# Editing a nanobody against a Vibrionaceae STAS-like protein

A methionine stands out on this STAS-like domain-containing protein from Vibrionaceae, with side chains from two of the nanobody's loops gathered around it. The structures and binding outcomes here all come from computation, and none has been measured.

Target: MSKEIKLSSHMKFAHARYRKDGGDNSAEAFREDVLLPALKKNSTVTLDMTSDFGFPMSFSEELFGGIIRRGDLSAEELLTQLNVVSDDPFESDLIIRLIKRAKS

Starting nanobody: QVQLVESGGGLVQSGDSLRLSCTASGRTSDIELMGWYRQAPGKRRELVADILRGGSPYYADSVKGRFTISRDNTKDTVYLQMNSLKPEDTAVYYCNAVLSSESPFYWGKGTQVTVSS

Co-folded model of the target and the binder:
Amino acid sequence: MSKEIKLSSHMKFAHARYRKDGGDNSAEAFREDVLLPALKKNSTVTLDMTSDFGFPMSFSEELFGGIIRRGDLSAEELLTQLNVVSDDPFESDLIIRLIKRAKS
Amino acid sequence: QVQLVESGGGLVQSGDSLRLSCTASGRTSDIELMGWYRQAPGKRRELVADILRGGSPYYADSVKGRFTISRDNTKDTVYLQMNSLKPEDTAVYYCNAVLSSESPFYWGKGTQVTVSS
């Protein structure tokens, strides 16, 4: 019950918080169409956030904070189930803080 | 591009207070997060506190209740009020900024804080 996902393989580049602004390249599209379904089917999900183009903070905040705001998972549940892989430990730590900081 | 300049470090005794300041210049309207990290000799650089443009702060457990972060967006400045300082707080303190865009983490040059017993 483990799934590995490479974020960058699902989009041409990271663009915008919402589908209406960025389409399939948006945080919302990836969250709703890929990440949440995987979290519902698996006890752990490893999300590889390495890429040639990077992910702006607004994209990352919507992706992860948006899960918490939906109310489907608590911050504690998400932090237990999700493992984020990044080349930058400061990015990984920031994502943890974005999850903890989000409110439903 | 963003430049960060820290001030306010120094040598103090246990129990004293210090206030750090960091002023950003450049593309400051794109700065979403400002904060402070610290690095003691032989240790990793670690988060102390950060604060979103909207004013929502986050603190490391080791400083909760003693340190207060605040931000003046009109001056593009973040402050760290450090009370009840302990020798364990001795470190170089680095200002940090994160843009909304795809830019990497921006760092200041650091300011030394030394707390003697």
């Amino acid at each position: 019950m483990s799934k590995e996902i490479k974020l960058s393989s699902h989009m041409k580049f990271a663009h915008a918080r919402y589908r209406k602004d960025g389409g399939d390249n948006s945080a919302e599209a990836f969250r709703e169409d890929v990440l949440l379904p995987a979290l519902k089917k698996n006890s752990t999900v490893t999300l590889d956030m390495t890429s040639d183009f990077g992910f702006p903070m607004s994209f990352s905040e919507e992706l992860f904070g948006g899960i918490i705001r939906r109310g489907d998972l608590s911050a504690e549940e998400l932090l237990t189930q999700l493992n984020v892989v990044s080349d930058d430990p400061f990015e990984s730590d920031l994502i943890i803080r974005l999850i903890k900081r989000a409110k439903s | 591009q963003v430049q960060l300049v820290e001030s306010g470090g120094g040598l103090v005794q246990s129990g004293d207070s210090l206030r750090l300041s960091c002023t950003a210049s450049g593309r400051t309207s794109d700065i979403e997060l400002m904060g402070w990290y610290r690095q003691a000799p032989g240790k990793r650089r670690e988060l102390v506190a950060d604060i979103l443009r909207g004013g929502s702060p986050y603190y490391a457990d080791s400083v909760k209740g003693r340190f207060t972060i605040s931000r003046d967006n009109t001056k593009d400045t973040v402050y760290l009020q450090m009370n009840s300082l302990k020798p364990e707080d001795t470190a170089v303190y680095y200002c940090n900024a994160v843009l909304s865009s795809e830019s990497p983490f921006y760092w200041g040059k650091g300011t030394q804080v030394t707390v003697s017993s």

Numbering is sequential along each chain, with no antibody scheme applied. The methionine is target M57, contacted by binder E32, L33, V98 and S100. Target F90, E91 and L94 meet binder F105, with framework Y37, R45 and W107 also against F90. Further along that helix, target R97, K100 and R101 form a basic patch facing CDR2. Every edit is in the binder, and each step is compared with the working design, the best so far.

## Step 1: S56D, V98H, S100D, P104G

Together, S56D, V98H, S100D and P104G are likely an improvement. Binder S56 only grazed target R101, whereas aspartate makes a salt bridge to it and a backbone hydrogen bond. Binder H98 keeps the packing on target M57 and adds a hydrogen bond to E91, which the backbone of binder G104 also reaches. Binder D100 trades a backbone bond with target M57 for hydrogen bonds and packing with S58. The credit can't be divided here, and all four enter the working design.

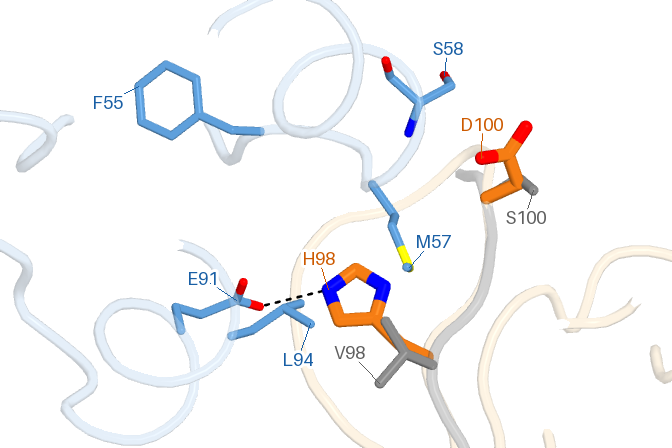
Binder S100D and V98H near target M57, S58 and E91, with old side chains gray, new ones orange and target residues blue. Dashes in these pictures mark polar contacts in a single prediction; the text counts only contacts that most of the models share.

## Step 2: D50H

I'd call D50H a heavy loser for predicted binding. Binder D50 forms salt bridges with target R97 and R101; with histidine, no reliable pose emerges. Losing the negative charge between the arginines is the probable cause, and D50 stays.

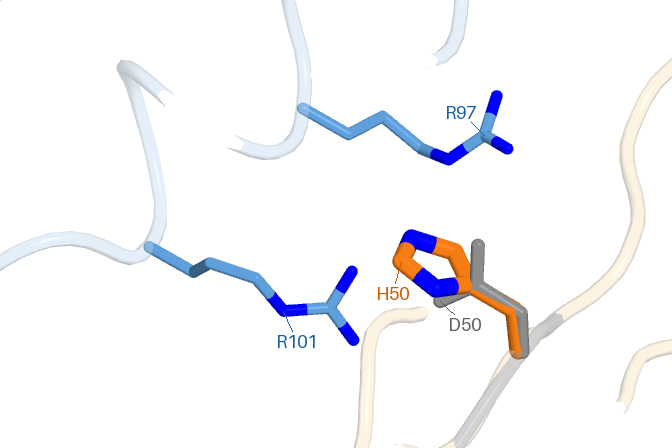
Binder D50H overlaid on the earlier pose, beside target R97 and R101.

## Step 3: Y58F

The computed binding verdict on Y58F is steady. Phenylalanine rests against target R97 and K100 as tyrosine did, and also touches R101. The hydroxyl seems to contribute little. With nothing gained, the working design keeps Y58.

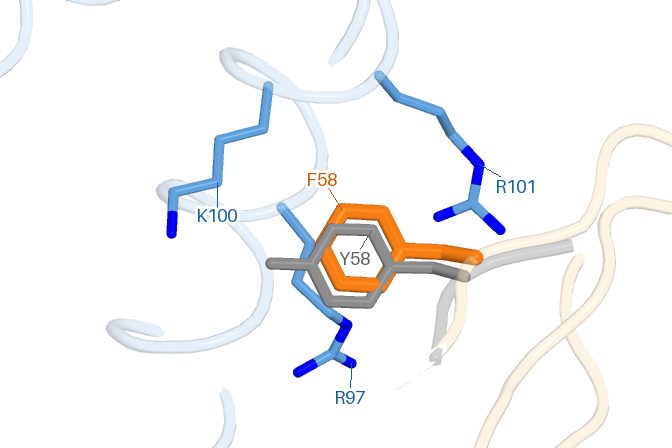
Binder Y58F with target R97, K100 and R101.

## Step 4: L33M, Y58P, H98R, D100E

What L33M, Y58P, H98R and D100E do, basically, is cut predicted binding sharply. The original residues cover much of the site: binder L33 on target M57 and L94, binder Y58 on the basic patch, and binder H98 and D100 at target E91 and S58. Proline could distort the CDR2 strand, but without a dependable pose I can't single it out. All four are dropped.

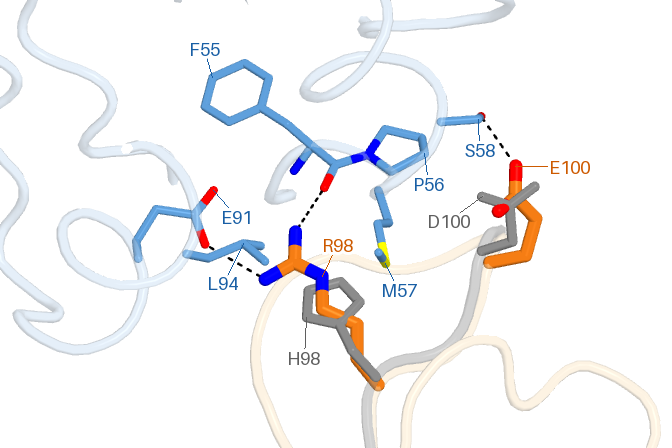
Binder H98R and D100E near target M57, S58, E91 and L94.

## Step 5: L33R, L52I, Y58H, G104R

The combination of L33R, L52I, Y58H and G104R is predicted to destabilize the complex badly, leaving its arrangement uncertain. Arginine puts a charge where binder L33 meets the greasy target M57 and L94, a plausible problem. But binder L52 on target R101, binder Y58 on the basic patch and binder G104 at target E91 change too. None is kept.

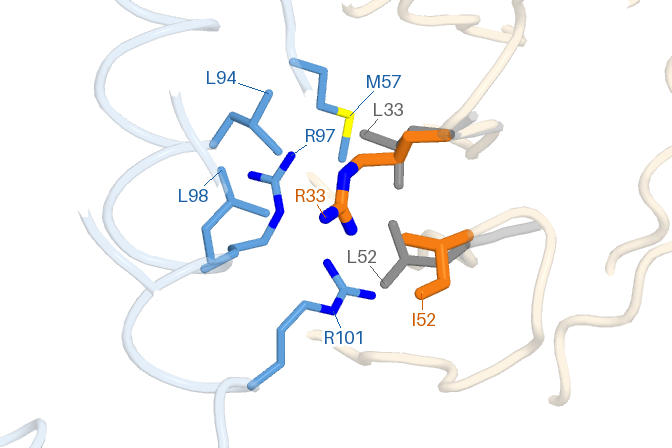
Binder L33R and L52I overlaid on the earlier pose, near target M57, L94 and R101.

## Step 6: S101T

In the S101T mutant, modelled binding is enhanced. This CDR3 serine only brushed target P56, and threonine just skims P56 and S58. Nearby, binder H98 gains packing on target P56, and binder D100 pairs its backbone with target M57. The bonds from binder D100 to the target S58 backbone and from binder G104 to target E91 disappear. I suspect the branched side chain helps by resettling the loop. T101 is carried forward.

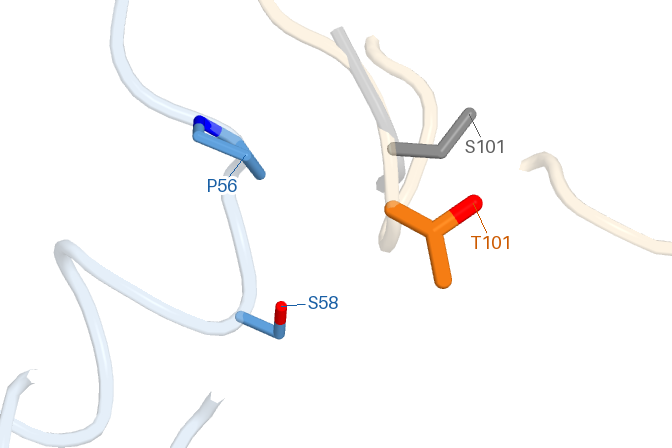
Binder S101T beside target P56 and S58.

## Step 7: Y58Q

Y58Q is likely an improvement. The ring's packing on target R97 and K100 gives way to a hydrogen bond with the R97 backbone and packing on R101. Binder D56 now also leans on target R101, and binder D100 regains its bond to the target S58 backbone. Binder H98 loses target E91 but picks up L94, which binder F105 leaves. Glutamine's reach and amide seem to suit this spot better than a ring, and Q58 joins the working design.

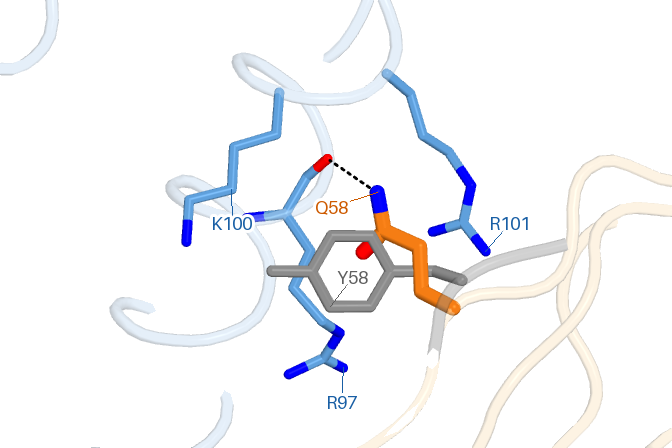
Binder Y58Q with target R97, K100 and R101.

## Step 8: Q58D

I'd call Q58D a loser for predicted binding. Aspartate gains a salt bridge to target R97 but gives up glutamine's backbone hydrogen bond and packing on R101. Binder D56 also loses its packing there, and binder S103 its bond to the target F53 backbone. With binder D50 and D56 already serving the arginines, another short acid may add less than it costs. Q58 remains.

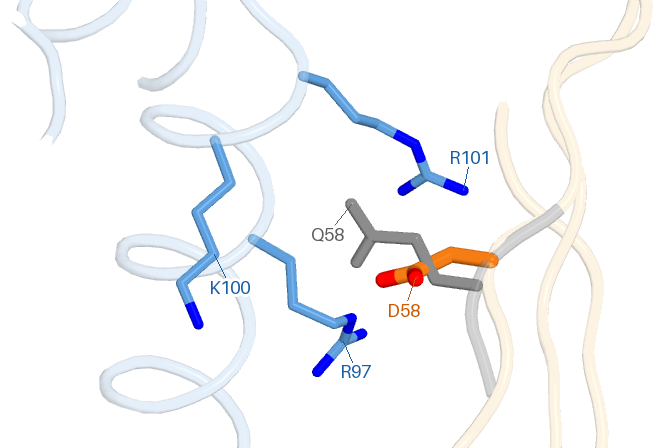
Binder Q58D with target R97, K100 and R101.

## Step 9: E32K, D56Y, T101I, F105Y

For E32K, D56Y, T101I and F105Y, the computed verdict is much worsened binding, with no trustworthy pose. The set reverses a charge beside target M57, removes the acid paired with target R101, enlarges binder T101 and adds a hydroxyl to the ring against target F90. Any of these could contribute, and the set is discarded.

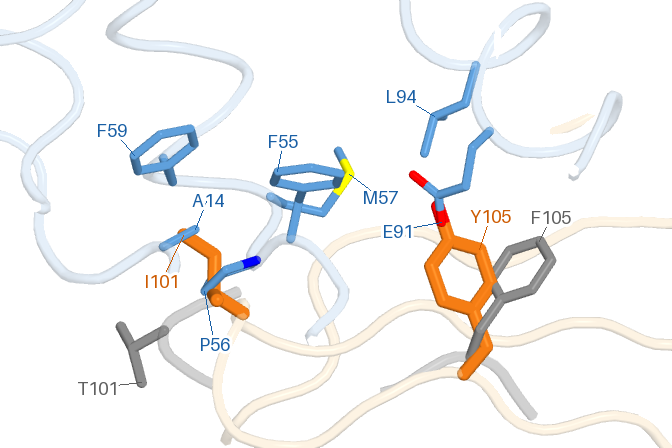
Binder F105Y and T101I overlaid on the earlier pose, near target P56, M57, E91 and L94.

## Step 10: D50G, T101N, E102D, F105D

D50G, T101N, E102D and F105D basically cause a steep drop in expected binding, and the model can't place the nanobody with confidence. Binder T101 and E102 hardly touched the target, so I suspect the other edits. Glycine strips away the salt bridges to target R97 and R101, while aspartate replaces the ring on target F90 with a charge near E91. The working design stands.

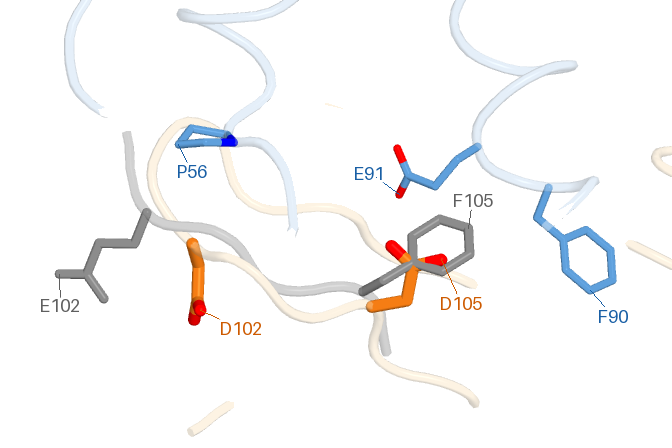
Binder F105D and E102D overlaid on the earlier pose, near target P56, F90 and E91.

## Step 11: D100S

The predicted outcome of D100S is a less stable complex. Serine preserves the main-chain bonds to target M57 and S58, but loses aspartate's side-chain bond to the S58 backbone. A carboxylate is a good acceptor for a backbone NH, which may explain the difference. This reversion supports D100's own contribution, and it stays.

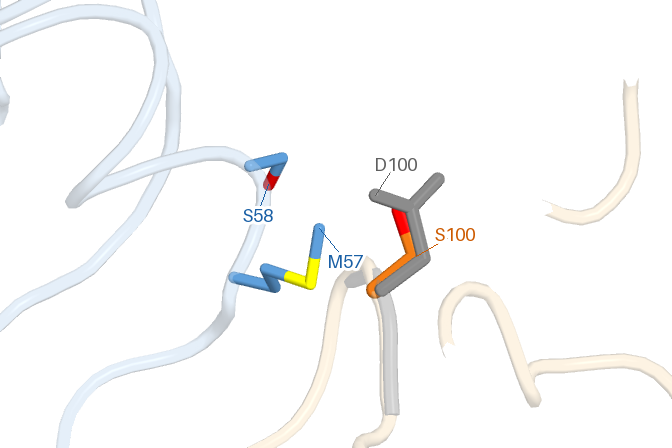
Binder D100S beside target M57 and S58.

## Step 12: D50W

In the D50W mutant, modelled binding is greatly diminished, and no convincing pose remains. Tryptophan can stack on arginine, but here it replaces the salt bridges to target R97 and R101 with uncharged bulk. As with histidine, the missing acid looks responsible, perhaps along with crowding. D50 is retained.

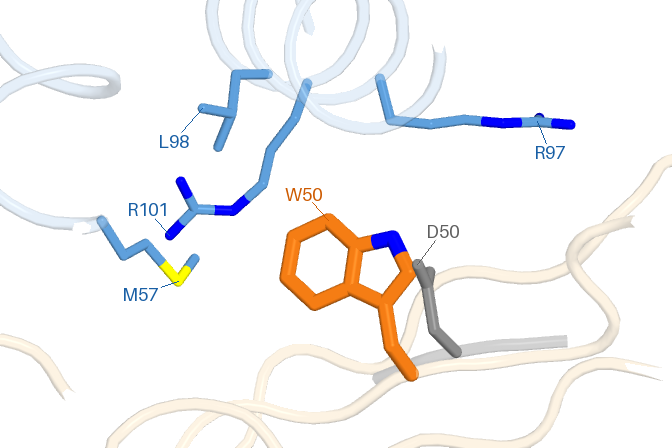
Binder D50W with target M57, R97, L98 and R101.

## Step 13: D50E, D56W, L99S, S103R

D50E, D56W, L99S and S103R are likely a major setback. Binder E50 still bridges both target arginines, but binder W56 loses the salt bridge and packing with R101. Binder positions 99 and 100 both lose their backbone pairing with target M57, and binder R103 swaps a hydrogen bond to target F53 for packing on F53 and G54. New contacts from binder H98 to target E91 and binder F105 to target L94 evidently don't compensate. An acid at 50 is not enough alone, and the set is rejected.

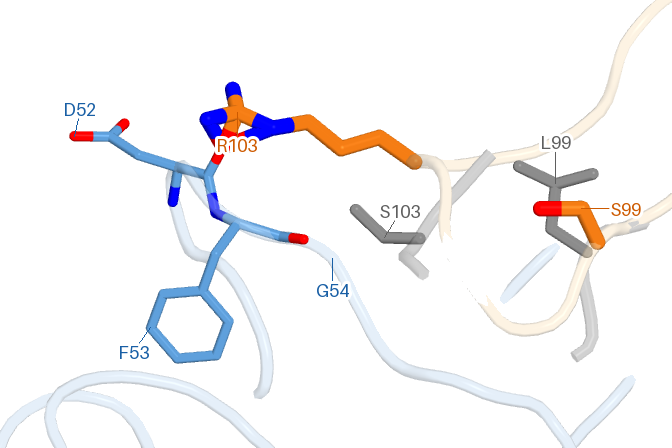
Binder S103R and L99S near target D52, F53 and G54, with the old binder overlaid on the new pose.

## Step 14: L99W

I'd call L99W a loser for computed binding. Leucine and tryptophan make the same backbone bond with target M57, and neither side chain engages the target, so the contacts don't explain the loss. L99 stays.

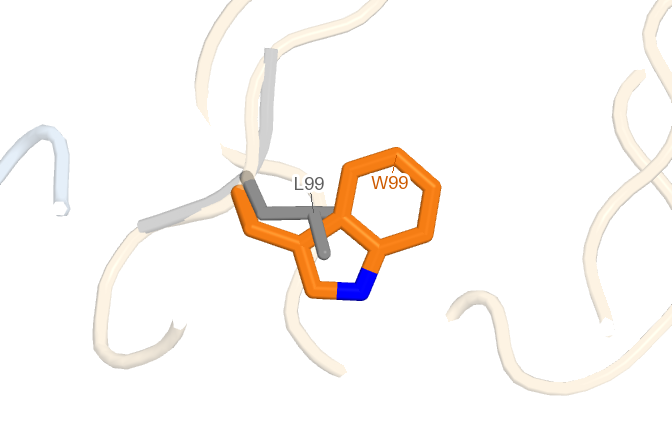
Binder L99W, with no target residue close enough to draw.

## Step 15: E32P

The verdict on E32P is far worse predicted binding. Proline still touches target M57, as glutamate did, but binder D100 loses its main-chain bonds to target M57 and S58 and holds them through its side chain instead. Binder F105 regains target L94. A stiffened CDR1 may be pushing CDR3 out of register. E32 is kept.

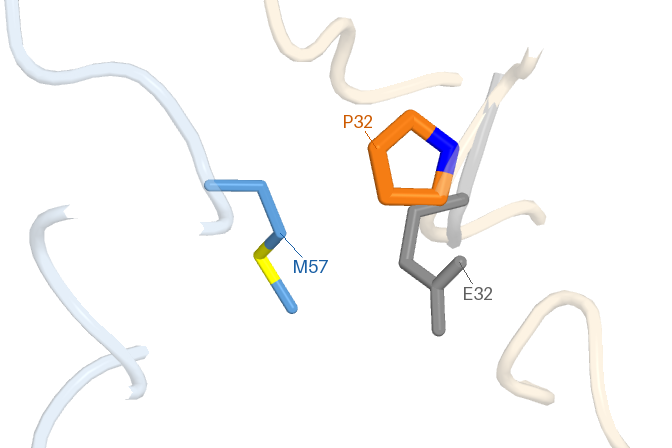
Binder E32P against target M57.

## Step 16: L52A, H98R, L99E, E102S

What L52A, H98R, L99E and E102S do is reduce expected binding. Binder R98 keeps the packing on target M57 and L94 and adds a salt bridge to E91; binder E99 keeps the backbone bond, and binder S102 stays peripheral. But binder A52 no longer reaches target R101, and binder S103 trades its bond to target F53 for packing on P56. The losses may outweigh the new salt bridge, and none of these edits is adopted.

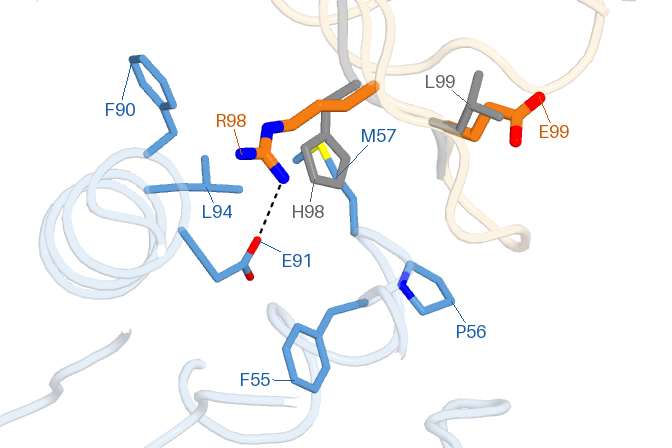
Binder H98R and L99E near target M57, E91 and L94.

## What this target wants

The best design comes from step 7 and carries S56D, Y58Q, V98H, S100D, S101T and P104G. Its interface is confidently modelled, and its predicted binding is far better than at the start.

Final nanobody: QVQLVESGGGLVQSGDSLRLSCTASGRTSDIELMGWYRQAPGKRRELVADILRGGDPQYADSVKGRFTISRDNTKDTVYLQMNSLKPEDTAVYYCNAHLDTESGFYWGKGTQVTVSS

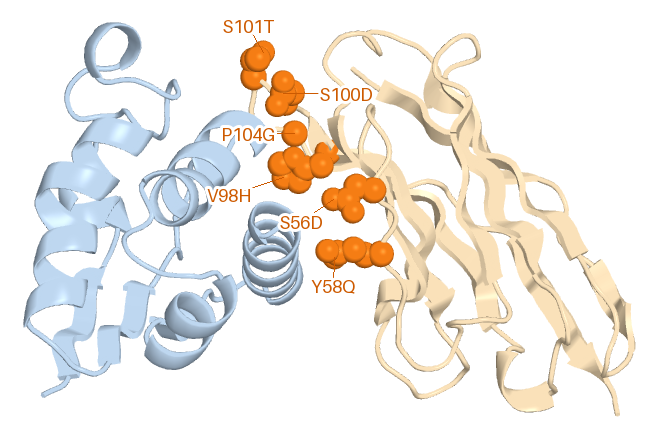
The final complex, target pale blue and binder pale orange, with side chains changed from the start as orange spheres.

At target R97 and R101, the predictions favor aspartate at binder 50 and 56, with L52 alongside and a neutral glutamine at 58. Around target M57 and S58, they favor CDR3 backbone pairing, supported by binder L99, D100 and T101, with binder E32, L33 and H98 enclosing the methionine. Target F90 stays covered by binder Y37, R45, F105 and W107, though none of these was changed alone.

The predictions argue against removing the acid at binder 50, adding one at 58, or using proline at 32, tryptophan at 99 or serine at 100. A new salt bridge is no guarantee of a gain when packing and backbone hydrogen bonds are lost with it.